# A nanobody against a DUF2283 domain-containing protein

The binder covers a patch of β-strands and neighboring loops on a DUF2283 domain-containing protein from Nonomuraea, a surface that mixes acidic and hydrophobic side chains. All structures here, and all judgments about binding, come from computation rather than experiment.

Target sequence: MSFPRTAGCPSWCAEPHQEPGRPHFANLDLVEHLDDSDCLVEVNVQQFDGRGVVLVLFTDRDGEISRVEMSQEAAGVVGYILREFDRRGAKEFGHLLFEAAQLLEVTQ

Starting nanobody: QVQLVESGGGLVQAGGSLRLSCAASGFNINRAWVAWYRQAPGKEREWVAAISNLSESLKYADSVKGRFTISRDNAKNTVYLQMNSLKPEDTAVYYCYVRSYLNYWGQGTQVTVSA

The predicted pose of the binder on its target:
């Protein structure tokens, strides 16, 4: 099942865009929280007015959401660094951040 | 318009099984994460299970691990919660939740587990 896309909608976007003014958005994956199995960590990509960001959302046991917004460049660098760590969770998180940055990358 | 419609709830005896379904329309779940929450009378809504699209990352609350299984069928745009070995403590209204740019909630389906 697929939804109509507007002109300029990235292929990764999951938003229906039946209304103007909404950002392009997609969840890439959920990441295991190293210290709390009941905490949800998600890596998302968002683009609005041509500006892309990587959003990391932390949902705690009480349902409270904290967010970290990273530029495409920051996500790429941090992701690359974390991929080189041989630690549970960090490597997986690093791969997702790097993938998110690549999805937002624009040919120059 | 995004709509989430839960079904499959009902009355079941302890030890029994139920399968909940959440049919999504107006949104493609293959690029979002989806979850089930539940709310027992007089309690706050609590997270139960979650699944993302791009990997097989499955997460469960400790109280349901080994008994509940979340899954999805992207062709049907539907999320499932298989609930086995049900306990009276599982009695609640179960809500489908889709996380996208906005938070989308279903209207809920009642599950009642009798002793």
């Amino acid at each position: 099942m697929s939804f109509p896309r507007t002109a300029g909608c990235p292929s990764w976007c999951a938003e229906p865009h039946q209304e103007p003014g909404r950002p392009h958005f997609a969840n890439l994956d959920l990441v295991e929280h190293l210290d709390d199995s009941d905490c949800l960590v998600e890596v998302n990509v968002q683009q609005f007015d041509g500006r892309g960001v990587v959003l990391v959302l932390f949902t705690d046991r009480d349902g409270e959401i904290s967010r970290v917004e990273m530029s495409q460049e920051a996500a790429g660098v941090v992701g690359y660094i974390l991929r080189e760590f041989d630690r549970r969770g960090a490597k997986e998180f690093g791969h997702l951040l790097f993938e998110a940055a690549q999805l937002l990358e624009v040919t120059q | 318009q995004v709509q989430l419609v839960e079904s499959g709830g009902g009355l079941v005896q302890a030890g029994g099984s139920l399968r909940l379904s959440c049919a999504a329309s107006g949104f493609n779940i293959n690029r979002a994460w989806v979850a089930w929450y539940r709310q027992a009378p007089g309690k706050e809504r609590e997270w139960v299970a979650a699944i993302s699209n791009l990997s097989e990352s499955l997460k469960y609350a400790d109280s349901v691990k080994g008994r509940f299984t979340i899954s999805r069928d992207n062709a049907k745009n539907t999320v499932y919660l298989q609930m086995n070995s049900l306990k009276p403590e599982d009695t609640a209204v179960y809500y489908c939740y889709v996380r996208s740019y906005l938070n989308y909630w279903g209207q809920g389906t009642q599950v009642t587990v009798s002793a």

Residues are numbered sequentially along each chain, without an antibody numbering scheme. Edits are always in the binder, and each variant is compared with the parent, the best design so far.

## CDR1 and CDR2 beside the target's strands

The first edit is R to N at position 31 in CDR1, where arginine packs on target W12 and A14 and hydrogen-bonds to the backbone of W12 and N27. The variant is predicted to bind far more tightly and becomes the parent. Asparagine keeps only the A14 contact, but the pose shifts and binder N53 gains a hydrogen bond to target N27. The shorter side chain may let CDR2 settle against that strand.

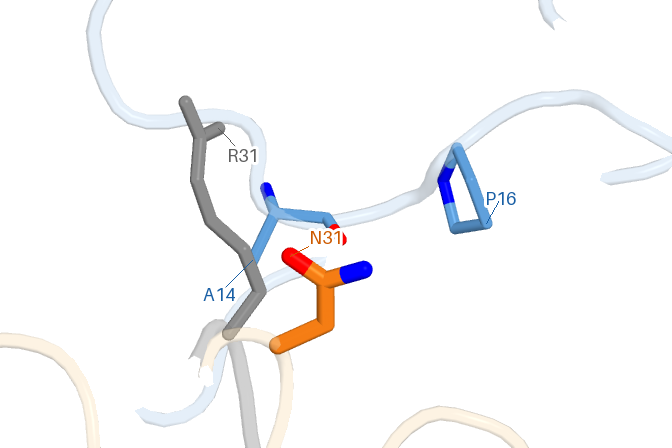
R to N at position 31 near target A14 and P16, with the old binder laid onto the new pose, the old side chain gray, the new orange and the target blue. The close-ups each come from a single predicted structure, whose polar contacts are dashed; the discussion ignores those that don't recur across predictions.

In CDR2, L54 now packs on target A26, N27 and L28, with a backbone hydrogen bond to N27. Changing L to H at position 54 is computed to be highly unfavorable. Histidine makes no lasting contact and the binder moves, suggesting that a polar ring suits this spot less well than leucine.

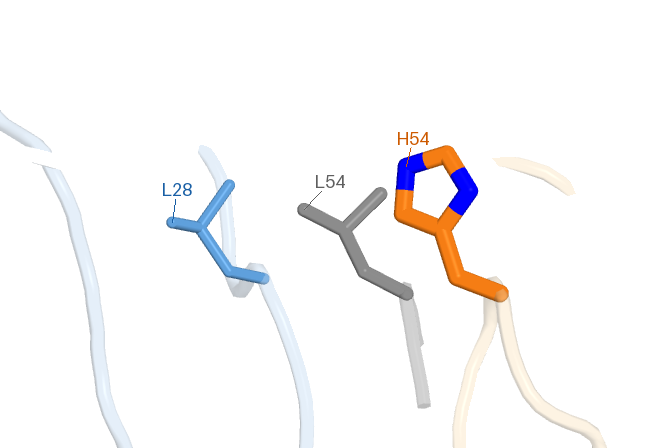
L to H at position 54 beside target L28, with the old binder laid onto the new pose.

The next variant combines W to Y at position 33, A to V at position 50 and Y to W at position 101. W33 lies on target N27, L30 and L40 and hydrogen-bonds to E42; A50 grazes target L30 and L40; Y101 rests on target R22, P23 and F25. The result is expected to be a weaker binder. Tyrosine loses L40, while valine packs on both leucines and tryptophan adds a backbone bond to target E15. The pose shifts, and no single edit can be blamed.

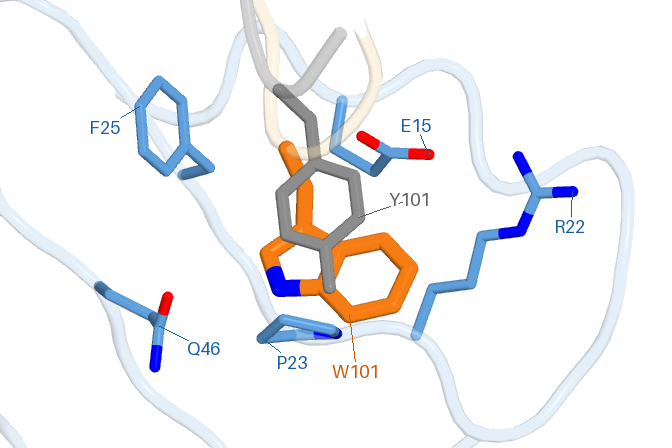
Y to W at position 101, with target E15, R22, P23, F25 and Q46.

## The serines around target D29

Binder S52 hydrogen-bonds to target D29 and packs on D29 and L30. With S to G at position 52, the design is predicted to bind much more weakly. Glycine only brushes those residues and the pose changes, so the hydroxyl probably helps hold this parent in place.

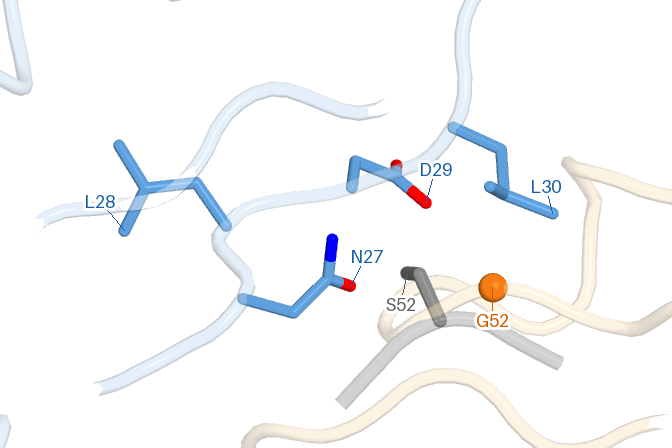
S to G at position 52, with target N27 through L30.

Binder S57 also hydrogen-bonds to target D29. The edit S to T at position 57 is computed to be strongly unfavorable. Threonine keeps that bond, while binder K59 loses one to the target L30 backbone. The added methyl may disturb the loop, though the contacts hardly explain so large a drop.

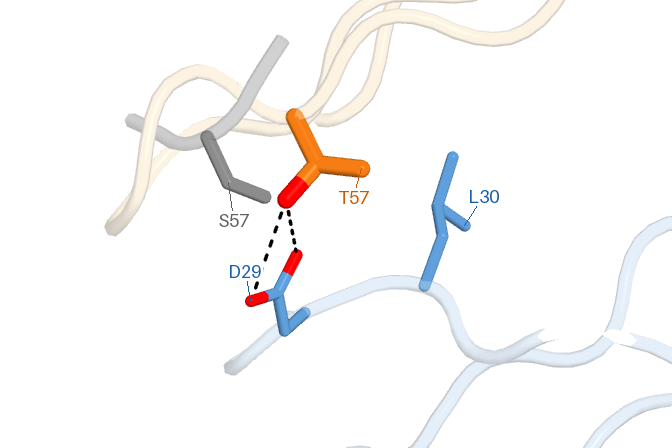
S to T at position 57, beside target D29 and L30.

Another variant joins S to G at position 52, S to G at position 55 and L to T at position 58. Both serines hydrogen-bond to target D29, S55 also bonds to the target L28 backbone, and L58 has no regular contact. This is expected to be a much weaker binder. G52 merely skims the strand, and neither G55 nor T58 engages it. Removing two partners of D29 is a plausible cause.

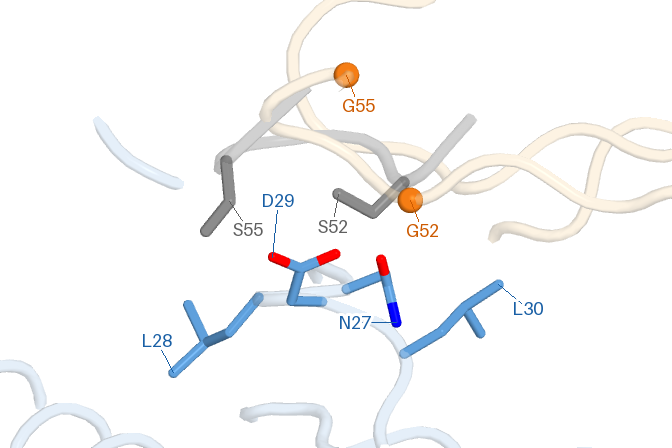
S to G at positions 52 and 55, with target N27 through L30.

## The three loops across the site

Next come N to F at position 31, S to A at position 55 and R to S at position 99. N31 touches target A14, S55 bonds to target L28 and D29, and R99 in CDR3 forms a salt bridge with target E42. Together the edits are computed to be very unfavorable. Phenylalanine still meets A14, but alanine only packs on D29 and serine scarcely reaches E42. The lost polar pairings probably contribute.

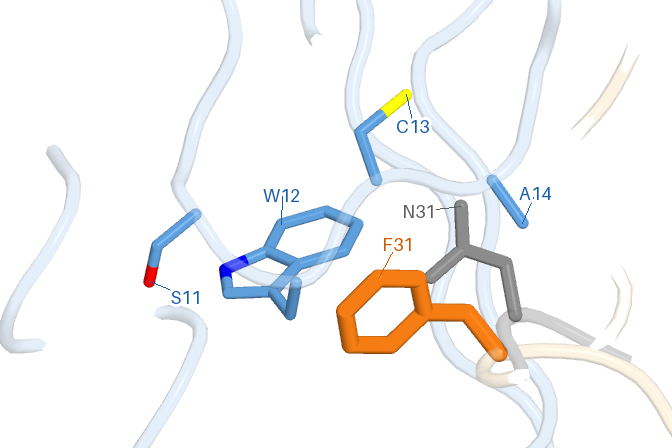
N to F at position 31 near target S11 through A14, with the old binder laid onto the new pose.

A different set is N to H at position 31, L to A at position 54 and S to D at position 57, replacing residues that touch target A14, A26 through L28, and D29, respectively. The variant is predicted to bind far more weakly. Its placement is too uncertain to assign contacts, although an aspartate beside target D29 could be repelled.

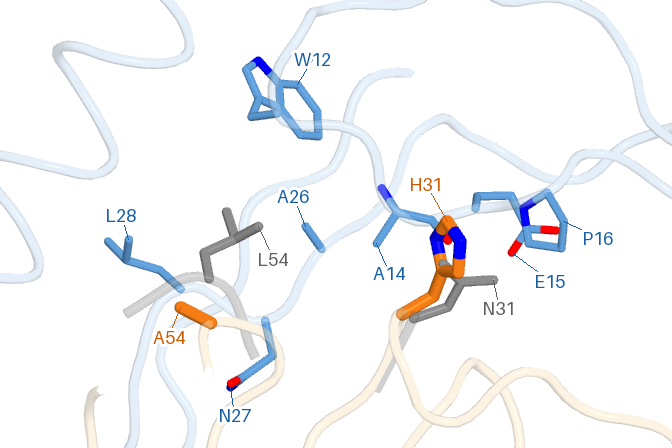
L to A at position 54 and N to H at position 31, laid onto the parent's pose near target W12, A14 and A26 through L28.

The edits L to F at position 54, S to K at position 57 and R to M at position 99 alter the contacts with target A26 through L28, D29 and E42. A much weaker binder is expected, again without a reliable pose. Methionine cannot form the salt bridge, but its share of the loss is unknown.

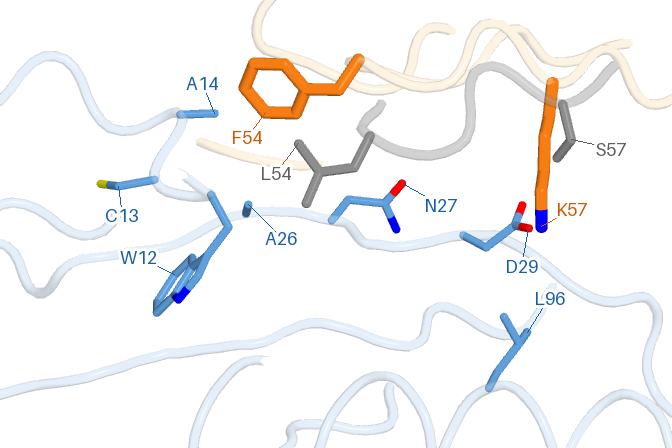
L to F at position 54 and S to K at position 57, laid onto the parent's pose near target A26, N27, D29 and L96.

On its own, N to D at position 31 puts a charge on the residue touching target A14. The edit is computed to be highly unfavorable. Aspartate keeps A14 and gains a salt bridge with target R5, but the binder shifts and its W33 loses the hydrogen bond to target E42. The new pairing may come at the expense of the central fit.

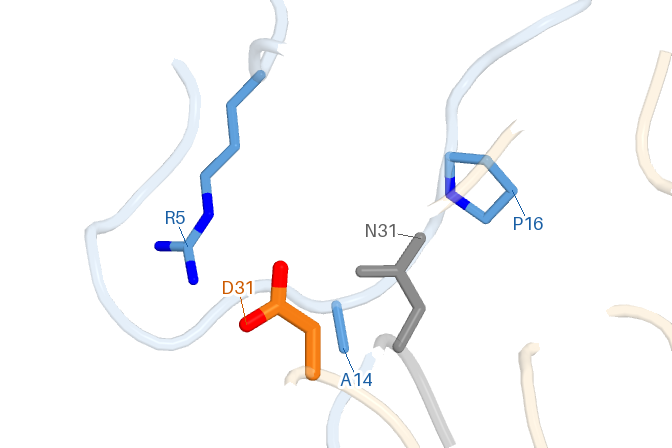
N to D at position 31, with target R5, A14 and P16.

Now N to K at position 31 accompanies R to H at position 99 and Y to F at position 101. The old residues meet target A14, E42, and the R22, P23 and F25 patch, respectively. Binding is predicted to be far weaker. No dependable pose emerges, so the cause remains open.

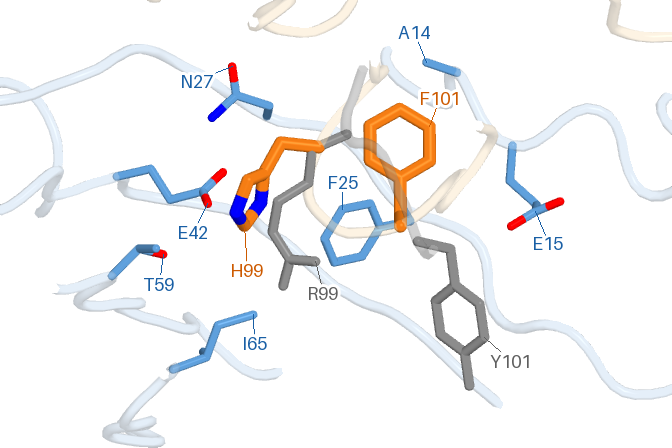
Y to F at position 101 and R to H at position 99, with target E15, F25, E42 and T59.

S to W at position 52, S to V at position 57 and R to N at position 99 replace two hydrogen-bond partners of target D29 and the salt bridge to target E42. This combination is expected to be a far weaker binder. It cannot be placed with confidence, perhaps because both acids lose their usual partners.

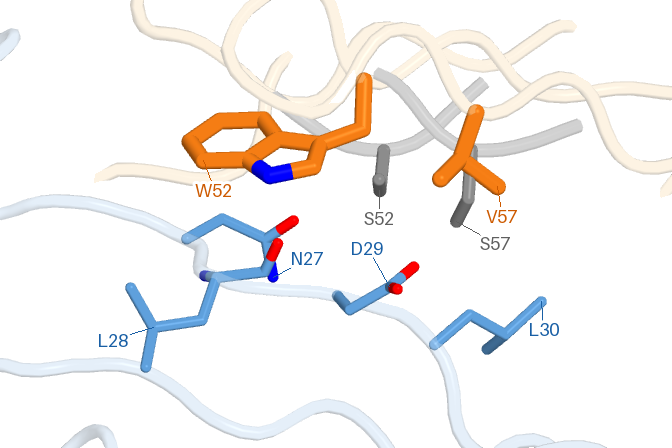
S to W at position 52 and S to V at position 57, with target N27 through L30.

## Around target L28, D29 and L30

A50 lightly touches target L30 and L40, while binder S55 and S57 bond to target D29. The edits A to I at position 50, S to W at position 55 and S to R at position 57 are computed to be strongly unfavorable. Isoleucine packs on both leucines, tryptophan reaches target E92, H95 and L96, and arginine pairs with E92. The added bulk may displace CDR2, since the pose shifts and binder S52 stops packing on D29.

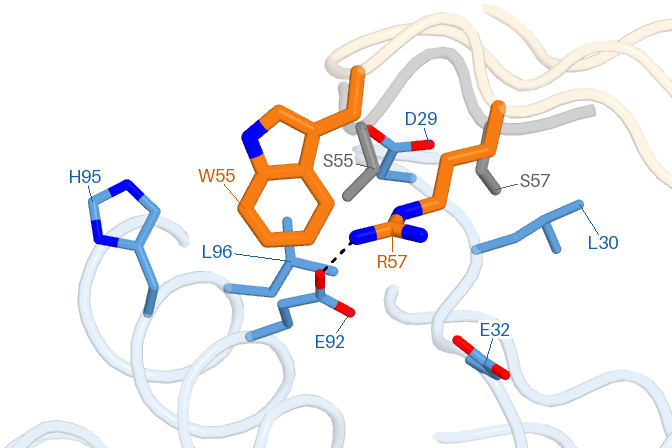
S to W at position 55 and S to R at position 57 near target D29, E92, H95 and L96, with the old binder laid onto the new pose.

The following variant has W to L at position 33, S to G at position 52 and S to R at position 55. W33 covers target N27, L30, L40 and E42, and both serines bond to target D29. It is predicted to bind more tightly and becomes the parent, carrying all three edits forward.

In the shifted pose, leucine packs on target N27, L30 and E42, and glycine grazes the strand. Arginine bonds to D29 through its backbone and forms a salt bridge with target E99. Smaller residues at 33 and 52 may allow a fit that the new bridge supports, but no edit can take the credit alone. The glycine that fared poorly by itself evidently depends on its neighbors.

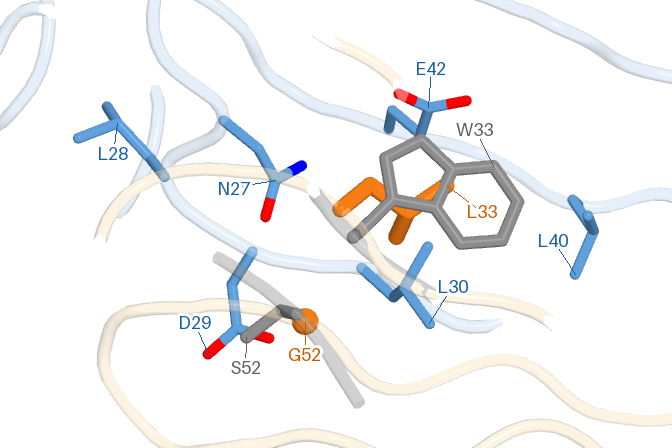
W to L at position 33 and S to G at position 52, with target N27 through L30, L40 and E42.

## The target loop around E15

Binder A32 just brushes target A14 and N27. Changing A to D at position 32 is expected to give a weaker binder. Aspartate gains no contact, and binder S100 stops packing on A14. An unpaired negative charge probably suits this acidic surface poorly.

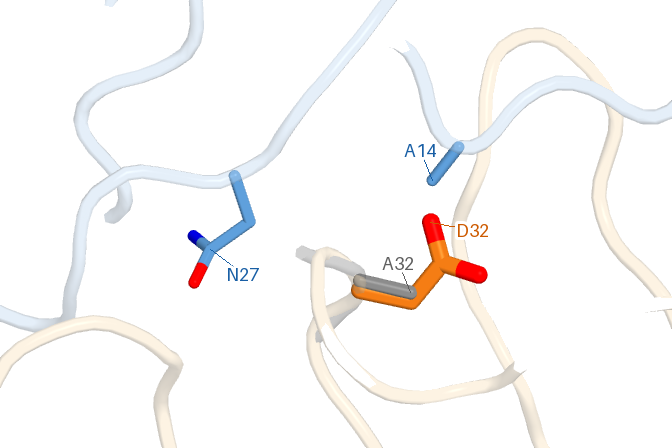
A to D at position 32, with target A14 and N27.

Next are G to P at position 26, R to F at position 99 and Y to H at position 101. G26 skims target F3 and P16. R99 now pairs with target E42, bonds to T59 and packs on F25 and L57, while Y101 spans target E15, R22, P23, F25 and Q46. The set is computed to be unfavorable. Proline grazes target Q18, phenylalanine retains only F25 and L57, and histidine only P23. The thinner CDR3 interface is the likely reason.

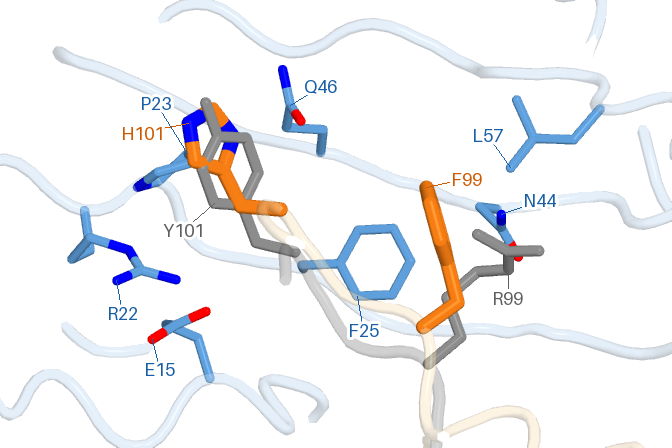
R to F at position 99 and Y to H at position 101, with target E15, R22, P23, F25 and L57.

Another variant combines L to F at position 54, L to I at position 102 and Y to S at position 104. L54 packs on and bonds to target L28, L102 and Y104 hydrogen-bond to target E15, and they pack on target R22 and P16, respectively. It is predicted to bind more weakly. Phenylalanine preserves the L28 contacts, but isoleucine keeps only R22 and serine loses touch, suggesting that the hold on E15 matters.

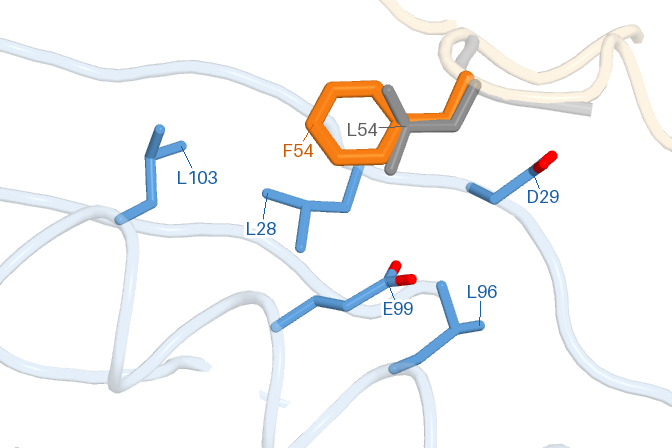
L to F at position 54, with target L28, D29, L96 and E99.

## What the target wants

The best design carries N31, L33, G52 and R55. It is expected to be a much stronger binder than the start, although its modelled interface is only moderately confident.

Final nanobody: QVQLVESGGGLVQAGGSLRLSCAASGFNINNALVAWYRQAPGKEREWVAAIGNLRESLKYADSVKGRFTISRDNAKNTVYLQMNSLKPEDTAVYYCYVRSYLNYWGQGTQVTVSA

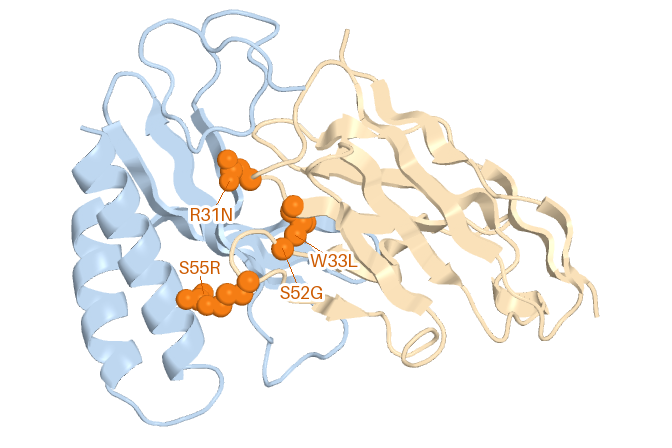
The whole final complex, with the target pale blue, the binder pale orange and side chains that differ from the start as orange spheres.

The predictions favor a compact, neutral asparagine at binder position 31 near target A14, a hydrophobic residue at 54 against target L28, and an unbranched serine at 57 for target D29. They favor L33, G52 and R55 as a set, with the arginine reaching target E99. In CDR3, they support keeping R99 for target E42, Y101 over target P23 and F25, and the hydrogen bonds from binder positions 100 to 102 and 104 to target E15, though those residues were never changed singly.

They argue against acids at binder positions 31 and 32, histidine at 54, glycine at 52 by itself, and enlarging several CDR2 residues at once. A new contact or salt bridge appears useful only when the rest of the binder still sits well on the target.